Side-chain substitutions in a nanobody against a DUF6894 protein

The target is a DUF6894 domain-containing protein from Hyphomicrobiales: MPRYFVDTDDGTTSVVDREGFEFADPGAARNAAIRALRDMAADSLPDGTSRTFRVAVRANARTLLYSATLIFEGHWEKGLPGAGN

The starting nanobody, numbered sequentially along its chain, is: QVQLVESGGSLVQPGGSLRLSCAASGRTKKLKDVGWFRQAPGKEREFVAAINLSLGAANYADSAKGRFTLSRDNTKNTVYLQMNSLKPDDTAVYYCAARTRPGTYYSESDFDYWGQGTQVTVSS

This is the structural model for those sequences.
């Protein structure tokens, strides 16, 4: 099976995949990366602050096949104290 | 916090097959990687295979490639190691191990939780 590299960034920690994983095709690698994106968000979002999550699927060190970004932005309404902190 | 329980270890003939299971319980939603290590008598514990639970994809030590397949069930609470074409050199206690951070290294010091082990013996 072909080997693909899935990089992740949960907004505080970036992980570059140096070993890669075998997937049947690039679509399978993309679907796995999207599942990882969802899992990162579920792990990190409870505090309500702005956060950006990223995944990337590479065929090798220099060839990007797919990327996805999930952005959360939250703010208090009506000028509550501390809402922009 | 997390308990790991291995099962499926047995005596098999060379060339045979065996399927090991690792059931995780407790706070399993934190787990990111689950893997297998093994220790033969008089040897250090060595990496066999690990699966990234979110990706559903596995990496293997050279000694396992082409013969062993690591997979997980739909709940991610059970991981399976299918071992084919077993050799006497595969005789060992097999340990399930898990960690809460994904990584690119598979040393035993990188894993946080450990099972008690299940014996696999390959002999005629």
């Amino acid at each position: 099976m072909p080997r693909y590299f899935v990089d992740t960034d949960d907004g505080t920690t970036s992980v570059v995949d140096r070993e890669g994983f075998e997937f049947a095709d690039p679509g399978a690698a993309r679907n796995a990366a999207i599942r990882a994106l969802r899992d990162m968000a579920a792990d990190s979002l409870p505090d309500g602050t702005s956060r950006t999550f990223r995944v990337a699927v590479r065929a090798n060190a220099r060839t990007l096949l797919y990327s996805a970004t999930l952005i959360f932005e939250g703010h208090w309404e009506k000028g509550l104290p501390g809402a922009g902190n | 916090q997390v308990q790991l329980v291995e099962s499926g270890g047995s005596l098999v003939q060379p060339g045979g097959s065996l399927r090991l299971s690792c059931a995780a319980s407790g706070r399993t939603k934190k787990l990111k990687d689950v893997g297998w290590f093994r220790q033969a008598p008089g040897k250090e514990r060595e990496f066999v295979a690990a699966i990234n639970l979110s990706l559903g994809a596995a990496n293997y030590a050279d000694s396992a490639k082409g013969r062993f397949t690591l997979s997980r069930d739909n709940t991610k609470n059970t991981v399976y190691l299918q071992m084919n074409s077993l050799k006497p050199d595969d005789t060992a206690v097999y340990y399930c191990a898990a960690r809460t951070r994904p990584g690119t290294y598979y040393s035993e010091s990188d894993f946080d939780y450990w099972g008690q082990g299940t014996q696999v013996t390959v002999s005629s």

Every structure and outcome here is a computer prediction, and none is a laboratory measurement.

We begin with L55Y+G56E in CDR2. L55 lies against target V6, F21 and A32 and shares a backbone hydrogen bond with target R35, while G56 has no lasting contact. The pair ranks far better than the start and becomes the template for further changes. Y55 keeps the leucine's contacts and adds target A36, E56 forms a salt bridge with R35, and binder T104 meets target D17. Fuller nonpolar coverage and the new charge pair are both plausible causes, which this variant cannot separate.

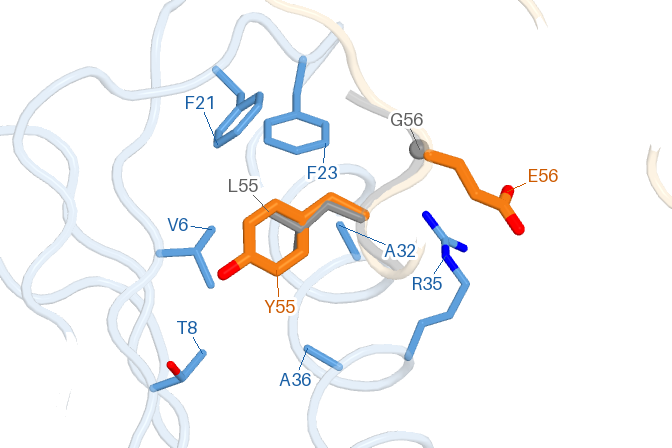
L55Y+G56E near target V6, F21, A32, R35 and A36, with old side chains gray, new ones orange and target residues blue. These views use one predicted model apiece and draw its polar contacts as dashes; the text goes by what most predictions agree on, which may be fewer bonds.

Next comes S54Q+R101F. In CDR2, S54 rests against target A36 and hydrogen-bonds to target D39 and, through backbone, to R35. R101 in CDR3 has no persistent partner. The predicted effect is strongly negative, and the variant cannot be placed reliably on the target. Glutamine may be too long for the serine's site, but either substitution could be responsible.

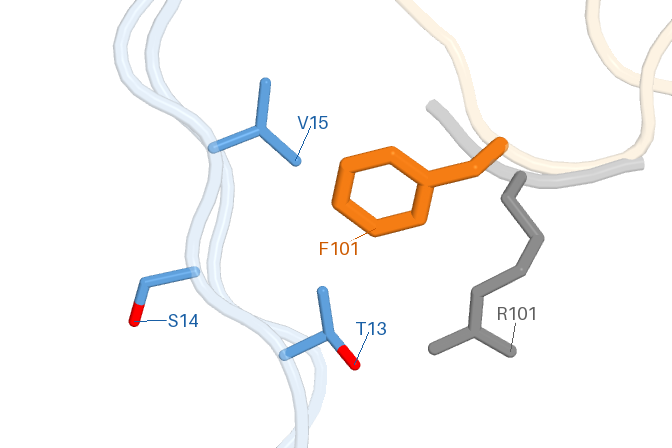
R101F near target T13, S14 and V15, with the variant overlaid on the template's pose.

Y105D replaces a CDR3 tyrosine that only grazes target R18. The ranking is about the same, so the template stays. D105 brushes target E19 without pairing with R18, and binder T104 loses touch with target D17. Evidently an acid placed near an arginine need not form a salt bridge.

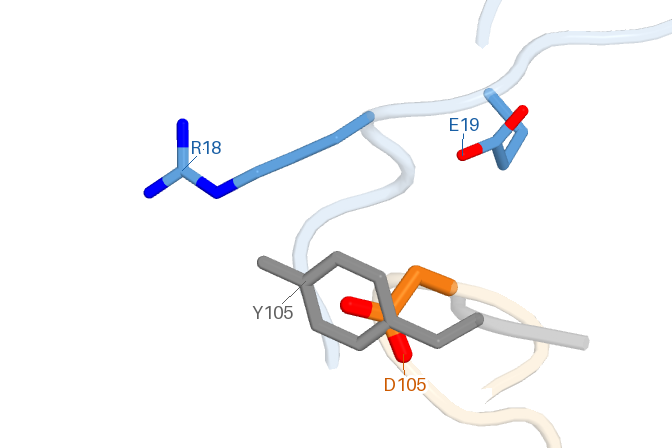
Y105D beside target R18 and E19.

T104S removes a methyl group from a CDR3 residue lying against target D17 and R18. This variant is a better predicted binder and takes over as the template. S104 hydrogen-bonds to the backbone of target V16, while binder P102 gains contact with target T13 and binder Y105 with R18. The smaller, unbranched side chain probably lets CDR3 settle closer to the target's loop.

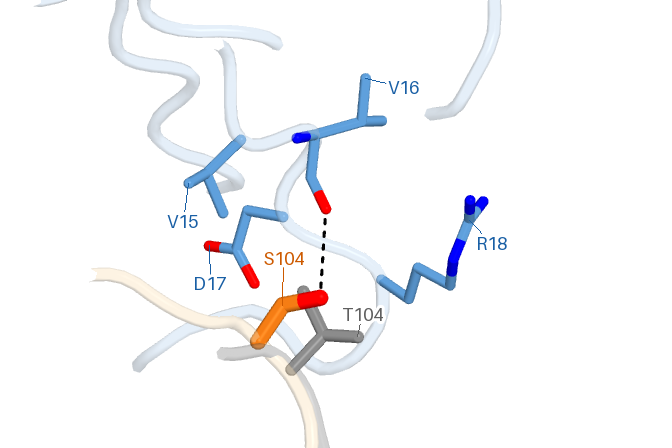
T104S with target V15, V16, D17 and R18.

S54F puts an aromatic ring in place of the serine that contacts target R35, A36 and D39. It is computed to be highly unfavorable and is dropped. No dependable binding arrangement emerges. Phenylalanine has no hydroxyl to offer D39, and there is likely too little room for it against the target's helix.

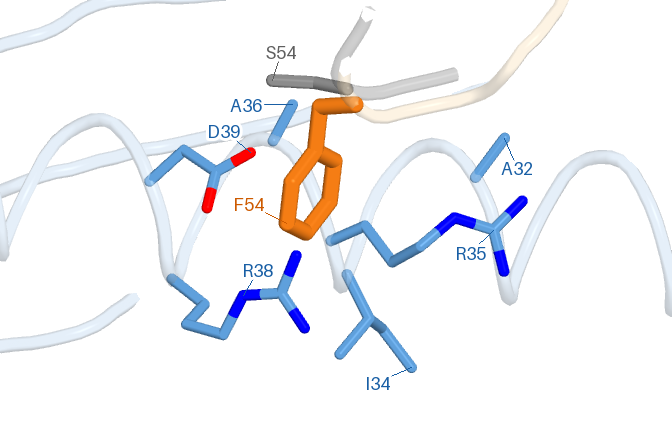
S54F near target R35, A36 and D39, with the variant superimposed on the template's pose.

G103A adds a methyl group to a CDR3 glycine at the edge of target V15. The predicted effect is negligible, and glycine is retained. Alanine touches V15 just as lightly, and binder P102 loses its contact with target T13.

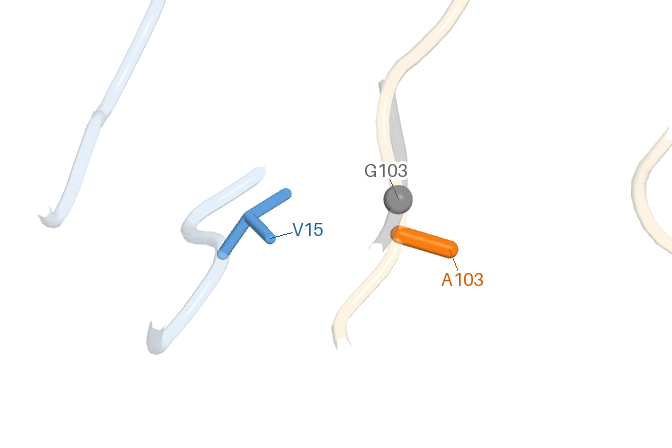
G103A next to target V15.

K29D+Y55L reverses a CDR1 charge and restores the original leucine. K29 only skims target D43, whereas Y55 covers target V6, F21, A32 and A36. The variant ranks level with the template and is not adopted. D29 remains marginal and L55 gives up A36, while binder K30 gains a hydrogen bond to the D43 backbone and binder S54 leans against target D39. This suggests that E56 supplied much of the earlier gain, although K29D could be masking a cost of losing the tyrosine.

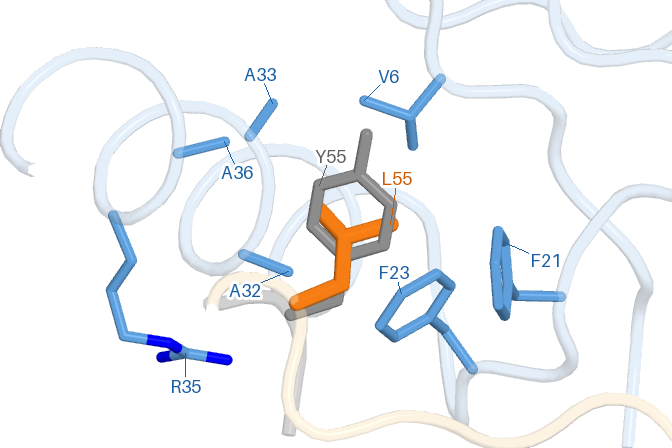
Y55L among target V6, F21, A32, R35 and A36.

G103L+S104R enlarges neighboring CDR3 residues, the glycine bordering target V15 and the serine bonded to the backbone of target V16. The result is a much poorer predicted binder. L103 finds no stable partner. R104 forms a salt bridge with target D17, lies against V15 and hydrogen-bonds to the backbone of target V6. However, binder P102 loses target T13 and binder Y105 loses target R18. Attractive new contacts appear to come at the expense of the surrounding loop's fit.

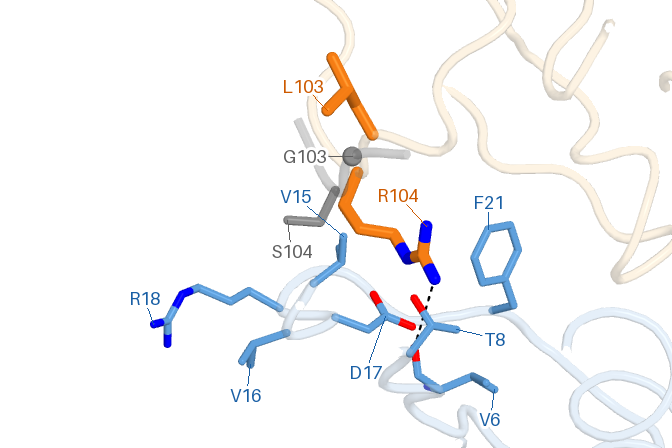
G103L+S104R with target V6, V15, V16, D17 and R18.

S104Y changes only the serine that bonds to the target V16 backbone. It ranks far worse, and its position on the target becomes uncertain. Tyrosine also has a hydroxyl, but carries it beyond a rigid ring, which this site probably cannot accommodate.

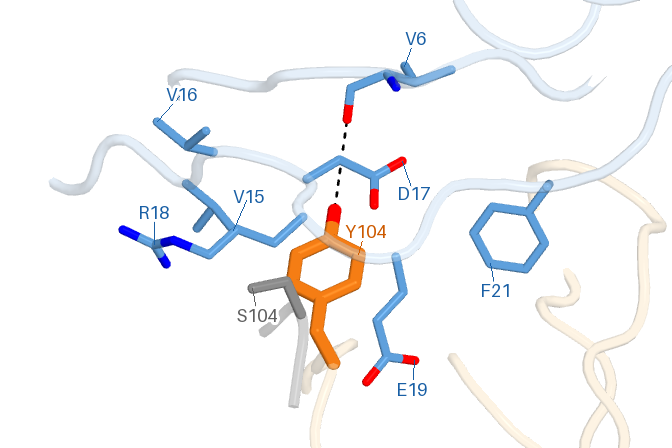
S104Y near target V15, V16, D17 and R18.

P102F replaces a CDR3 proline in contact with target T13 and V15. The predicted effect is positive, making this the new template. F102 keeps V15 and trades T13 for target T8, A36 and M40. Elsewhere, binder K30 meets target D43, and binder K65 no longer sits near the like-charged target R3. The likely benefit is that the ring buries a largely nonpolar patch spanning the target's strand, loop and helix.

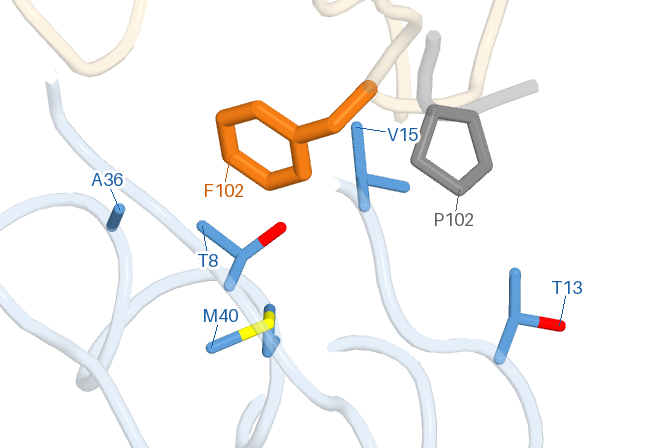
P102F amid target T8, T13, V15, A36 and M40.

N59D+Y106R introduces charges in CDR2 and CDR3. N59 lies against target F21 and hydrogen-bonds to target R3 and the G20 backbone, while Y106 rests on target E19. The combination is computed to be unfavorable. D59 forms a salt bridge with R3 but loses the G20 bond, and R106 touches E19 without a salt bridge. Binder S104 and Y105 lose their hydrogen bonds to target V16 and R18, and binder K65 pairs with target E22 but again approaches R3. The lost hydrogen bonds may outweigh the new charge pairs, though neither substitution can be singled out.

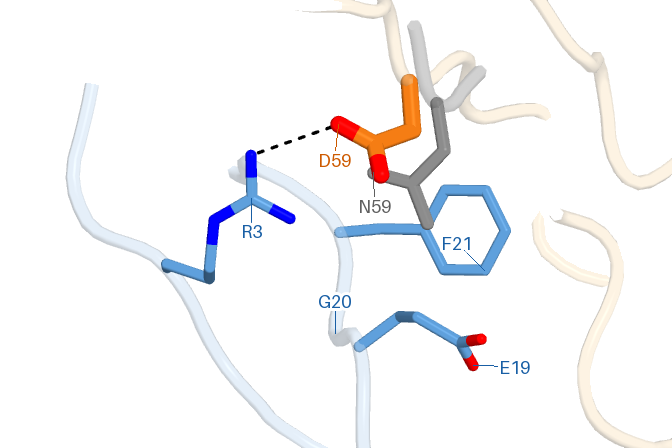
N59D with target R3, E19, G20 and F21.

K30S shortens a CDR1 lysine lying against target D43. The ranking hardly moves, and the lysine stays. Serine makes only glancing contact, so this edge interaction seems to contribute little.

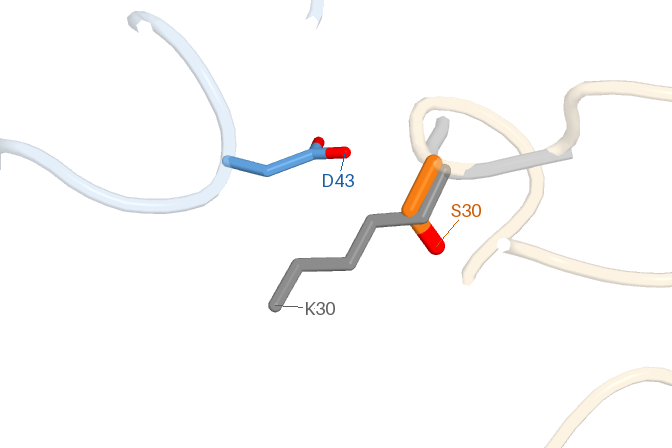
K30S beside target D43.

F102W+S104H puts larger side chains in CDR3. F102 spans target T8, V15, A36 and M40, and S104 contacts target V16 and R18. This variant is a poorer predicted binder. W102 retains only A36 and M40. H104 shifts to V15 and target D17, hydrogen-bonding to the latter, and binder Y105 no longer lies against R18. Crowding at 104 would fit the arginine and tyrosine results, but the tryptophan's reduced coverage may also matter.

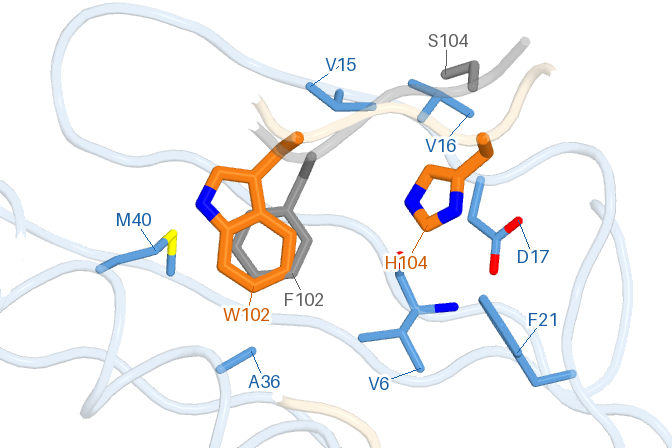
F102W+S104H near target V15, V16, D17, A36 and M40.

G103F places a ring where glycine just brushes target V15. It is computed to be neutral and is not kept. Phenylalanine engages V15 no more closely, suggesting that the side chain points mostly away from the target.

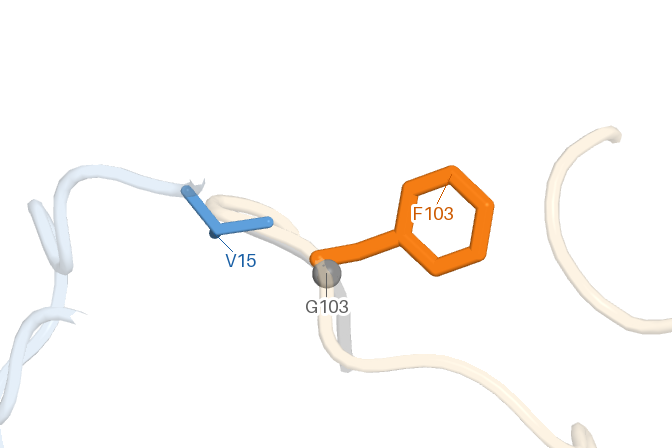
G103F next to target V15.

G103L, this time alone, replaces the same glycine at the fringe of target V15. The ranking is essentially unchanged, as is the template. Leucine stays peripheral, while binder S104 moves its hydrogen bond from the backbone of target V16 to that of R18. This points to S104R as the main liability in G103L+S104R, with the caveat that the template has since acquired F102.

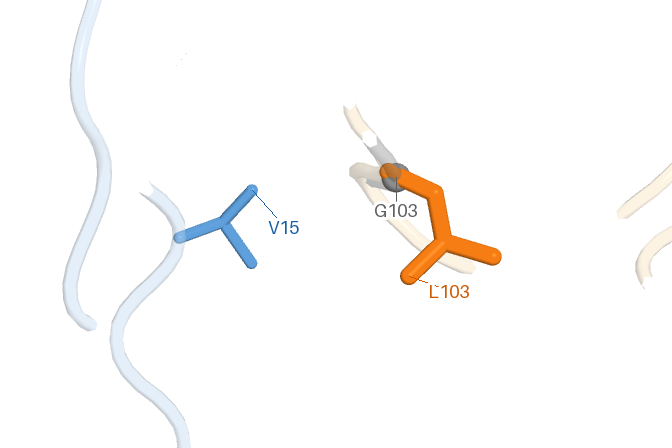
G103L beside target V15.

S54L substitutes a branched, nonpolar side chain for the serine held by target R35, A36 and D39. It ranks worse than the template. L54 keeps the backbone bond to R35 and touches D39, but loses A36 and the hydrogen bond to D39. Binder Y55 and E56 both lose their links to R35, which new contacts from binder K32 to D39 and from Y55 to target F23 apparently fail to offset. Extra bulk probably displaces CDR2, consistent with the glutamine and phenylalanine variants.

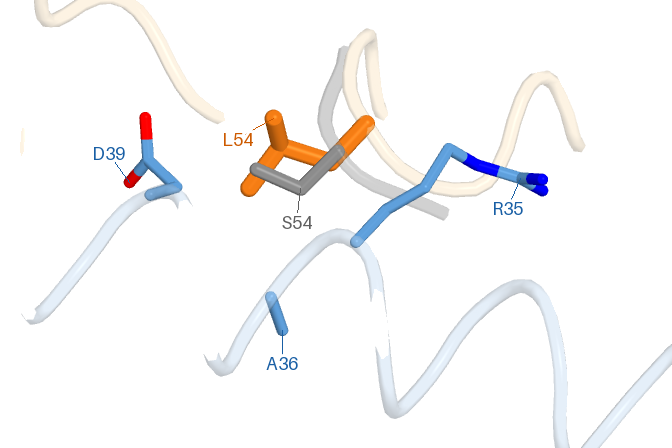
S54L against target R35, A36 and D39.

The best design carries L55Y+G56E+P102F+T104S. It ranks far better than the start, and its interface is predicted with confidence: QVQLVESGGSLVQPGGSLRLSCAASGRTKKLKDVGWFRQAPGKEREFVAAINLSYEAANYADSAKGRFTLSRDNTKNTVYLQMNSLKPDDTAVYYCAARTRFGSYYSESDFDYWGQGTQVTVSS

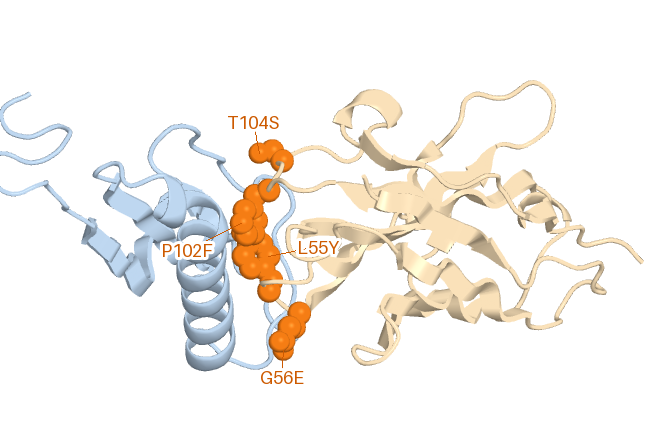
The final complex, with the target pale blue, the binder pale orange and side chains that differ from the start as orange spheres.

The predictions favor a binder that covers this target's nonpolar patches and keeps small polar residues at the tight spots. In CDR2, they favor serine at 54 to bond with target D39, tyrosine or apparently leucine at 55 over target V6, F21 and A32, and glutamate at 56 opposite target R35. Binder N52, A57 and N59 surround target F21, with N59 also bonding to target R3 and G20. In CDR3, they favor phenylalanine at 102 across target T8, V15, A36 and M40, and serine at 104 against the backbone of the target's loop. Binder K32, Y105 and Y106 complete the rim at target D43, R18 and E19.

Binder positions 30, 103 and 105 tolerate the changes tried, without predicted gain. The main things to avoid are larger side chains at 54 and 104, and new charge pairs that come at the cost of existing hydrogen bonds and close fit.